# Fitting a nanobody to a greasy patch on an MD-2-related protein

A surface of leucines, isoleucines, prolines and phenylalanines offers plenty to bury but few polar groups to hold a partner in register. This was the problem posed by a site on an MD-2-related lipid-recognition domain-containing protein from Braconidae. Every structure and effect described here came from computational prediction, not from measurement.

Target sequence: MYRITLGLVLYLAVSANAAFQDCGSKVGSYNNVTVTNCDPDASICTLTRGKDVSININFELDKDIKKVNSVVHGIILGIPLSFPIAHPNACEASGLKCPMTKDGGPYEYKASLHVETFFPKLKVDVKWELKDENDSNIVCVLVPAELK

Starting nanobody, numbered sequentially along the chain: QVQLVESGGGPVEAGGSLRLSCAASGRTFSDYAFAWFRQAPGKEREFLSVLLPSEKKISIADSVKGRFTMSRDPAKITVYLQMNGLKPEDTAVYYCAAVPGYDQFRALIPEGIDDWGQGTQVTVSS

A model of the two together, with the target as the first chain:
Amino acid sequence: MYRITLGLVLYLAVSANAAFQDCGSKVGSYNNVTVTNCDPDASICTLTRGKDVSININFELDKDIKKVNSVVHGIILGIPLSFPIAHPNACEASGLKCPMTKDGGPYEYKASLHVETFFPKLKVDVKWELKDENDSNIVCVLVPAELK
Amino acid sequence: QVQLVESGGGPVEAGGSLRLSCAASGRTFSDYAFAWFRQAPGKEREFLSVLLPSEKKISIADSVKGRFTMSRDPAKITVYLQMNGLKPEDTAVYYCAAVPGYDQFRALIPEGIDDWGQGTQVTVSS
Repeated sequence: MYRITLGLVLYLAVSANAAFQDCGSKVGSYNNVTVTNCDPDASICTLTRGKDVSININFELDKDIKKVNSVVHGIILGIPLSFPIAHPNACEASGLKCPMTKDGGPYEYKASLHVETFFPKLKVDVKWELKDENDSNIVCVLVPAELK
Repeated sequence: QVQLVESGGGPVEAGGSLRLSCAASGRTFSDYAFAWFRQAPGKEREFLSVLLPSEKKISIADSVKGRFTMSRDPAKITVYLQMNGLKPEDTAVYYCAAVPGYDQFRALIPEGIDDWGQGTQVTVSS
């Protein structure tokens, strides 16, 4: 029973090729992530140059949080490169009302980016972090992507 | 802004080595990223490598299969490109560029970079 069940669990974990992976959520956990025109069952999201892309993150908190800042990196060839976003204060720009309480969830974070036409056509893992007032990760979402 | 001056280019025989230098001056923050590009005649600028701030300890070997390696002076005011096993197709003007450490992704995008050196010519004879 367990040997077959363990095999099925491993298969389901492998076949759950969600584009979105946890990369170090600590003081919260996400329940759902959506990205514009990205099938959650796809192994890679297409980010189309010249168009906007939105990310929505539904999450819960493990503690009360006073501030939330968004931090984005593009990982190229395994190397994280910082990428500033226009409105990193999620309490002002991303639909969160701060301060937020542990039991006040679920919470929904929303952000949009414009993909510039001059961005290179390459594969990039997008690391999206929400940080609390102590610079600790609330959630960390890794989105494998390809700029086209 | 950051002023950048490349040096160390010149003629070299195939199979040889050169070490390019990029001296930074002006008010340079320790969190700047530095990149090397090259541009062969009639071609677009080609990204070669980026060196991130030392506290992040990131070094990228790219494009030329380990023949080119970036490094920097311990004083952190000069970056280098060590080029080994040079081939005639490596003939180009080599450019150093700098971007702020908060916008490191920009180091991949020549159109978005504001701070460039003047370039140094490398000519590899067969």

The target presented strand residues I76, I79, L81 and S82 beside loop residues L77, F83, P84 and F118 to P120. The nanobody's CDR2 lay against I79 and L81, while CDR3 hydrogen-bonded to S82 and covered the nonpolar residues around it. All substitutions below were in the nanobody.

## 1. Y102S and I109F

Together, these CDR3 substitutions gave a predicted gain. S102 gave up the tyrosine's packing on target P84 but kept the backbone hydrogen bond to S82. F109 met the same target residues as the isoleucine had: F118, F119 and P120. A broader ring may suit that aromatic patch, though neither substitution was tested alone. This variant became the current lead.

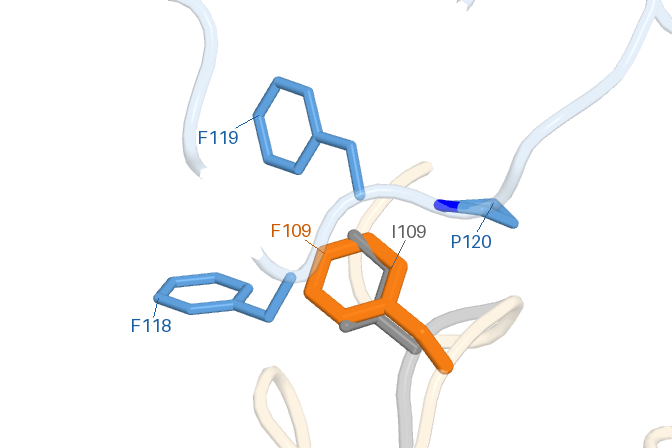
I109F beside target F118, F119 and P120, with the old side chain in gray, the new one in orange and target residues in blue. The close-ups each come from a single predicted structure, whose polar contacts are dashed; a bond that most other predictions lack is treated as absent in the text.

## 2. L52H and F105R

This pair was predicted to diminish binding severely. In the current lead, CDR2's L52 rested on target L81, while CDR3's F105 reached I76, L81, F83 and F119. The variant had no reliable pose and was dropped. Putting polar or charged groups against so much hydrocarbon was probably costly, but the two effects could not be separated.

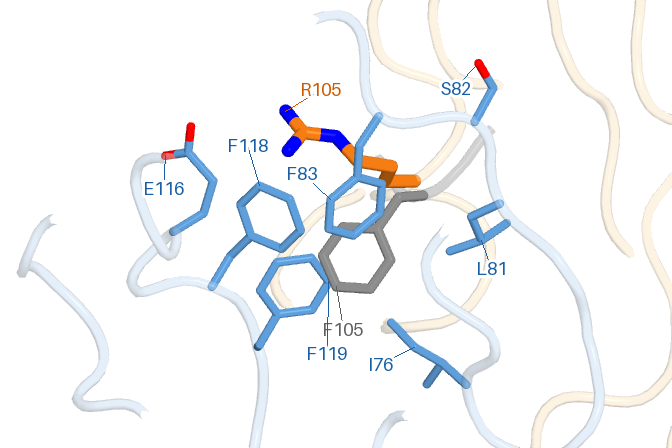
F105R with target residues including I76, L81, F83 and F119.

## 3. D103N

Replacing this CDR3 aspartate with its neutral amide was expected to help. Both residues packed on target P84, and N103 also regained a backbone hydrogen bond to S82 that the current lead lacked. Because that bond used the main chain, the side chain may have acted indirectly by settling the loop. N103 was carried forward.

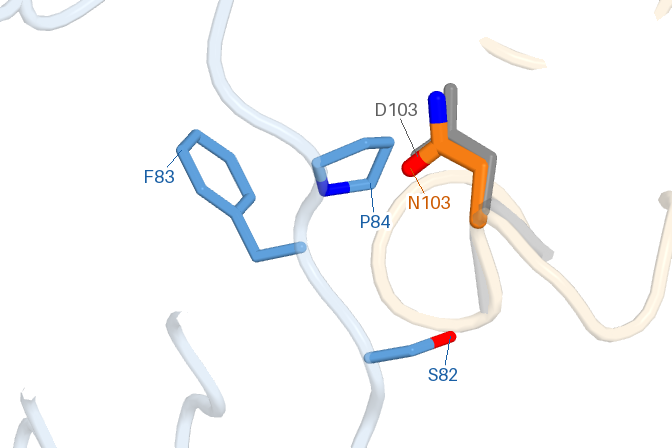
D103N near target S82, F83 and P84.

## 4. I58V

Shortening this CDR2 side chain produced a predicted loss. I58 had touched target I76, I79 and L81, whereas valine only grazed I79. Nanobody K56 also lost I79, and new contacts from S59 and L108 apparently did not compensate. Valine seemed too short to span the patch, so isoleucine stayed.

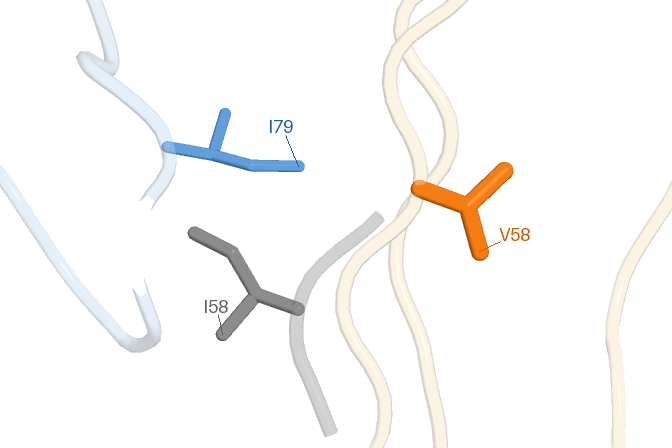
I58V near target I79, with the old binder laid onto the new pose.

## 5. F105L

Leucine at 105 was predicted to be highly damaging. It kept the phenylalanine's packing partners and its backbone bond with target S82, so local contacts did not explain the result. Farther away, nanobody I58 lost I76 and L81, and K56 lost I79. The smaller side chain may have filled the site less well and shifted CDR2. F105 was retained.

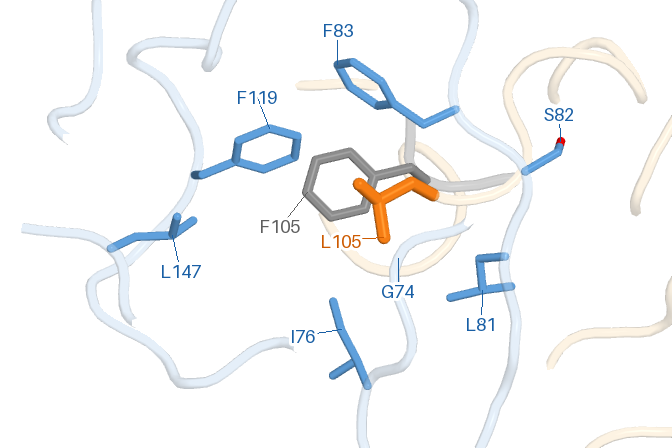
F105L among target residues including I76, L81, F83 and F119.

## 6. G101Q

This CDR3 substitution was predicted to be harmless, with no clear benefit. Glutamine made the same backbone hydrogen bond to target S82 as glycine, and its side chain found no partner. The current lead was unchanged.

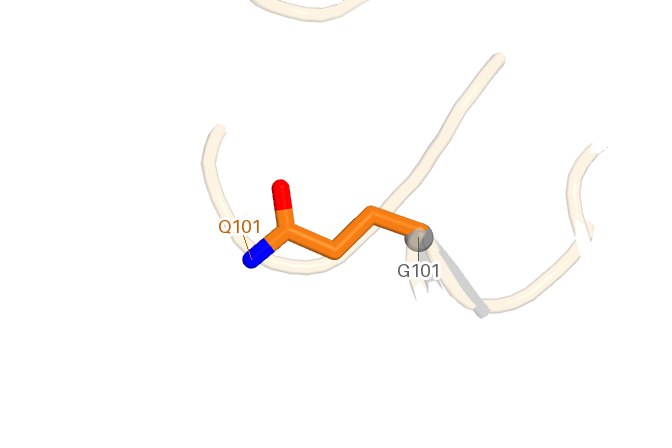
G101Q, with no target residue close enough to be drawn.

## 7. I58L, G101Q and N103D

The three substitutions together were predicted to boost binding. L58 kept target I76 and I79 but exchanged L81 for L77, while positions 101 and 103 kept their contacts. Since G101Q alone had been neutral and N103D undid an earlier predicted gain, leucine's different branching was the likeliest cause, although no variant isolated it. All three entered the current lead.

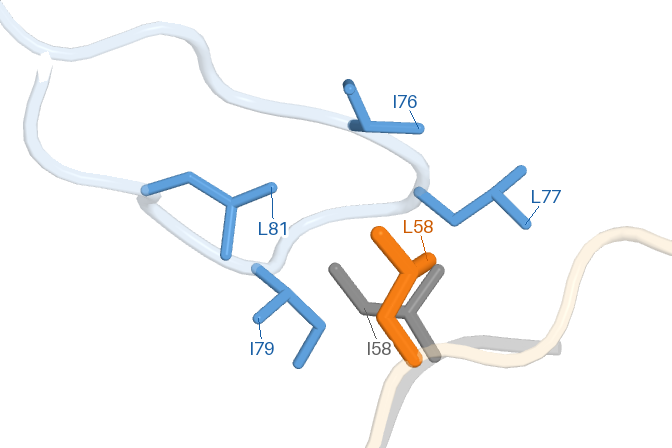
I58L beside target I76, L77, I79 and L81.

## 8. L58Y

Tyrosine at 58 was expected to hurt. Leucine's packing on target I76, L77 and I79 shrank to a glancing contact with I79. Other residues around CDR2 picked up contacts, but F105 lost I76 and L81. The bulky, rigid ring probably did not nest among these branched side chains, and L58 remained.

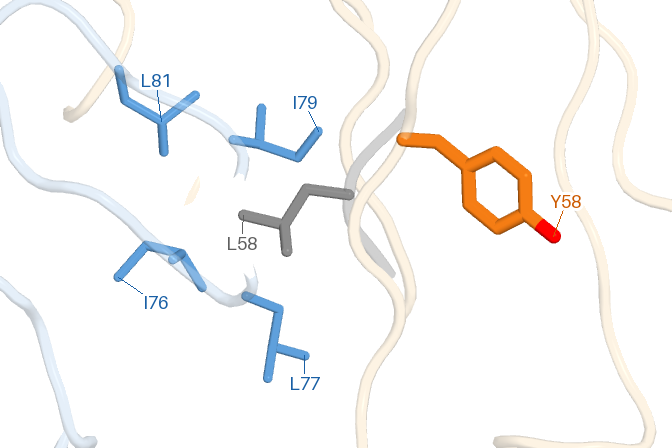
L58Y beside target I76, L77, I79 and L81.

## 9. K56S and S59L

These CDR2 substitutions brought a large predicted loss. K56 had packed on target I79, presumably through its hydrocarbon stem, and serine made no lasting contact. L59 gained packing on L77 and I79, but neighboring L58 lost all its partners. The new leucine may have displaced the old one, though the missing lysine could also have mattered. Neither was kept.

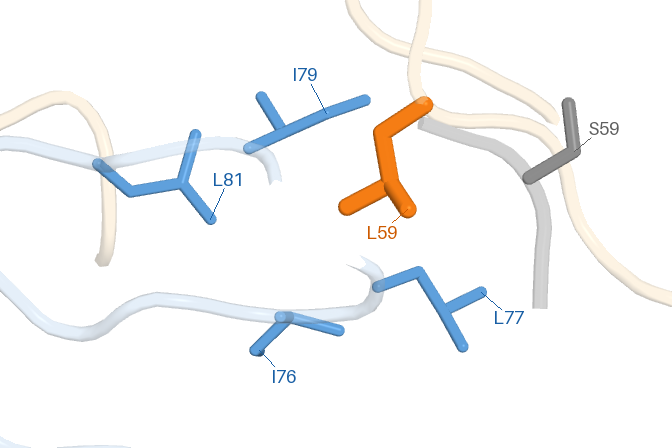
S59L near target I76, L77, I79 and L81.

## 10. F105Y

Adding a hydroxyl to the ring was predicted to be very harmful. Y105 kept target F83, F119 and the backbone bond with S82, but left I76 and L81 and touched P84. Nanobody D103 also lost its bond to S82, and L108 lost P120. The ring may have moved to avoid burying its hydroxyl. The current lead kept phenylalanine.

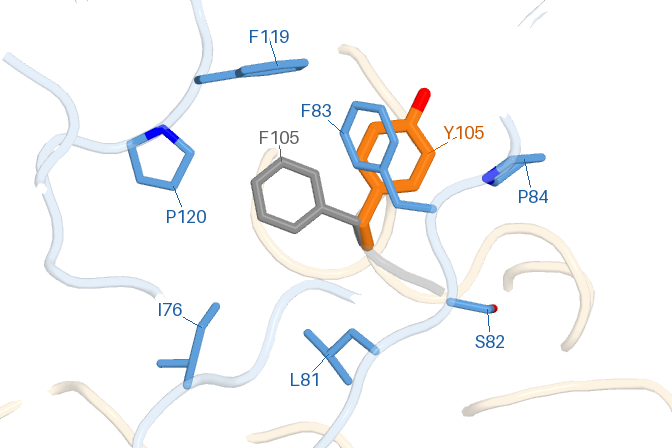
F105Y with target residues including I76, L81, F83, P84 and F119.

## 11. L58M

Methionine was predicted to diminish binding sharply. Although nonpolar, it lost target I76 and L77 and only brushed I79, which nanobody K56 no longer reached. Alongside the valine and tyrosine results, this suggested that position 58 needed a particular shape as well as hydrophobicity. Leucine stayed.

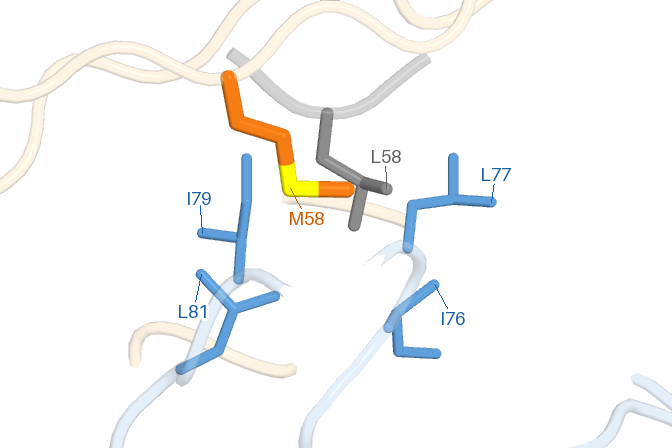
L58M beside target I76, L77, I79 and L81.

## 12. Q104L

A large predicted loss followed this CDR3 substitution. Q104 had packed on target L81 and bonded to S82 through both its main chain and its side chain, whose amide reached the target backbone. Leucine cannot make that side-chain bond, which may explain why no dependable pose emerged. Q104 was retained.

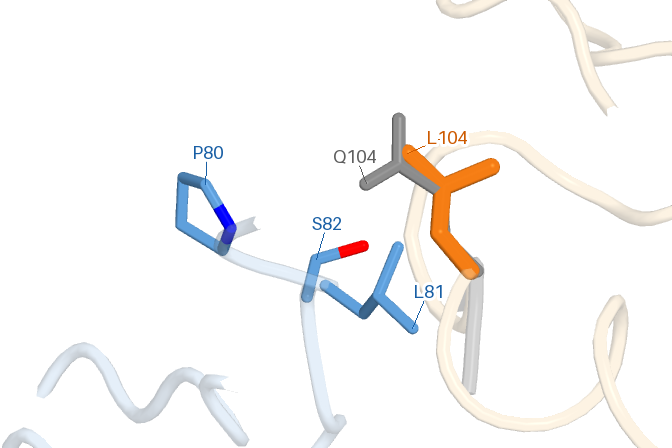
Q104L near target P80, L81 and S82.

## 13. L58I, D103N and Q104D

This combination was expected to hurt badly. No trustworthy pose remained in which to follow the former contacts with target I76, L77, I79, S82 and P84. However, the sequence differed from variant 6 only by Q104D, which singled out that substitution. Aspartate is shorter than glutamine, charged and unable to donate a side-chain hydrogen bond, so it probably could not engage the S82 backbone in the same way. The variant was discarded.

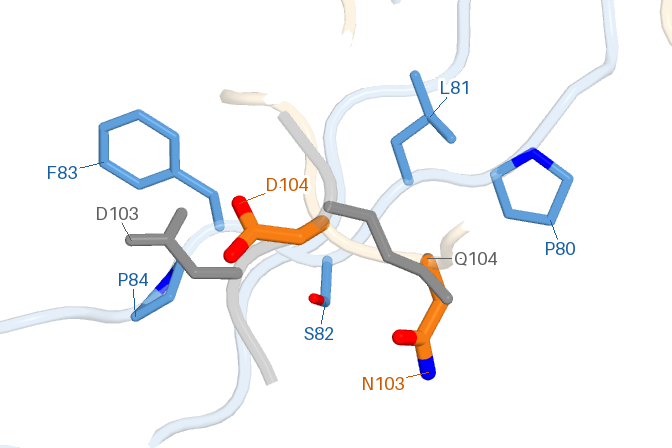
Q104D and D103N near target L81, S82, F83 and P84.

## 14. S102R and F105L

The pair was predicted to be strongly damaging. R102 kept the backbone bond to target S82, and L105 again kept phenylalanine's partners. As in variant 5, CDR2 loosened, with K56 losing I79 and L58 losing I76. F105L could have accounted for the result, leaving arginine's effect unknown. The current lead stood.

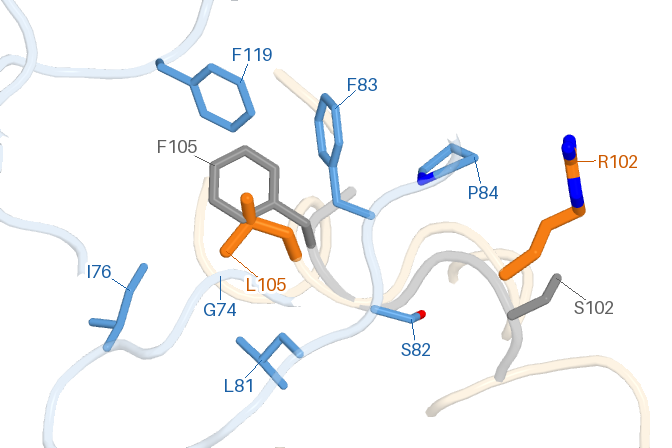
F105L and S102R with target residues including L81, S82, F83 and F119.

## 15. S102D and E111G

These CDR3 substitutions gave a steep predicted loss. D102 preserved the backbone bond to target S82, while glycine lost most of E111's packing on F118. Nanobody L108 left P120, although F105 and F109 gained neighbors. Lost packing, a more flexible loop or the new charge at 102 could each have contributed. Neither substitution was adopted.

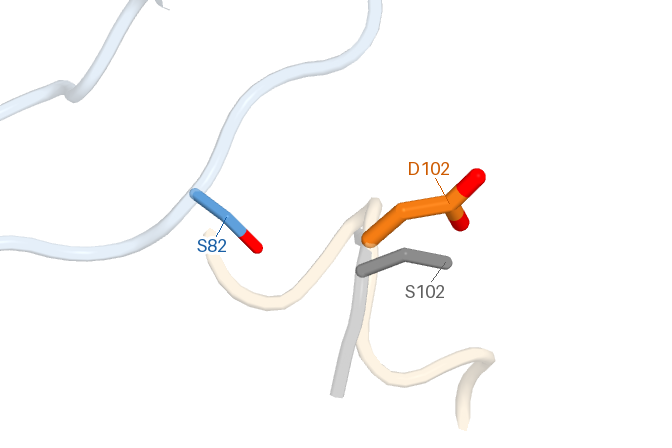
S102D beside target S82.

## The resulting design

Variant 7 was the best overall, carrying I58L, G101Q, Y102S and I109F, with position 103 back at aspartate. It had a confidently modelled interface and a large predicted gain over the start.

Final sequence: QVQLVESGGGPVEAGGSLRLSCAASGRTFSDYAFAWFRQAPGKEREFLSVLLPSEKKLSIADSVKGRFTMSRDPAKITVYLQMNGLKPEDTAVYYCAAVPQSDQFRALFPEGIDDWGQGTQVTVSS

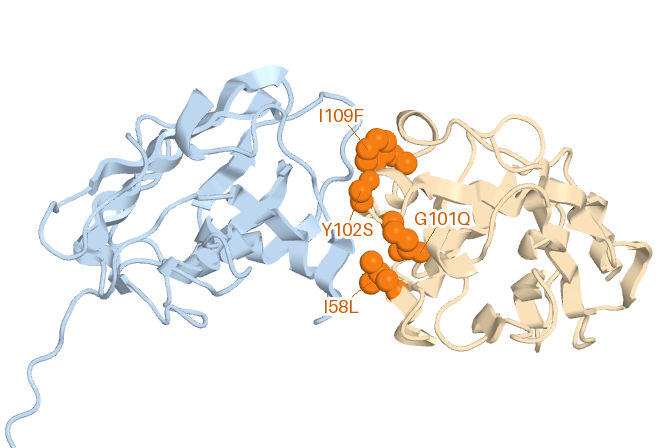
The final complex, with the target in pale blue, the binder in pale orange and side chains that differ from the start as orange spheres.

## What this target wants from a binder

The predictions favored a polar anchor surrounded by closely fitted nonpolar side chains. The anchor was the main chain of binder residues 101 to 105 bonding to target S82, reinforced by the amide of Q104. Position 101 accepted glycine or glutamine, and both aspartate and asparagine appeared at 103 in leading designs.

Around the anchor, the predictions favored phenylalanine at 105 against target I76, L81, F83 and F119, and leucine or isoleucine at 58 against I76 and I79. Binder L52, K56, L108, F109 and E111 completed the packing, though their individual contributions were untested.

The substitutions to avoid were leucine or aspartate at 104, leucine or tyrosine at 105, and valine, tyrosine or methionine at 58. Even on this greasy surface, predicted binding depended on side-chain shape as well as hydrophobicity.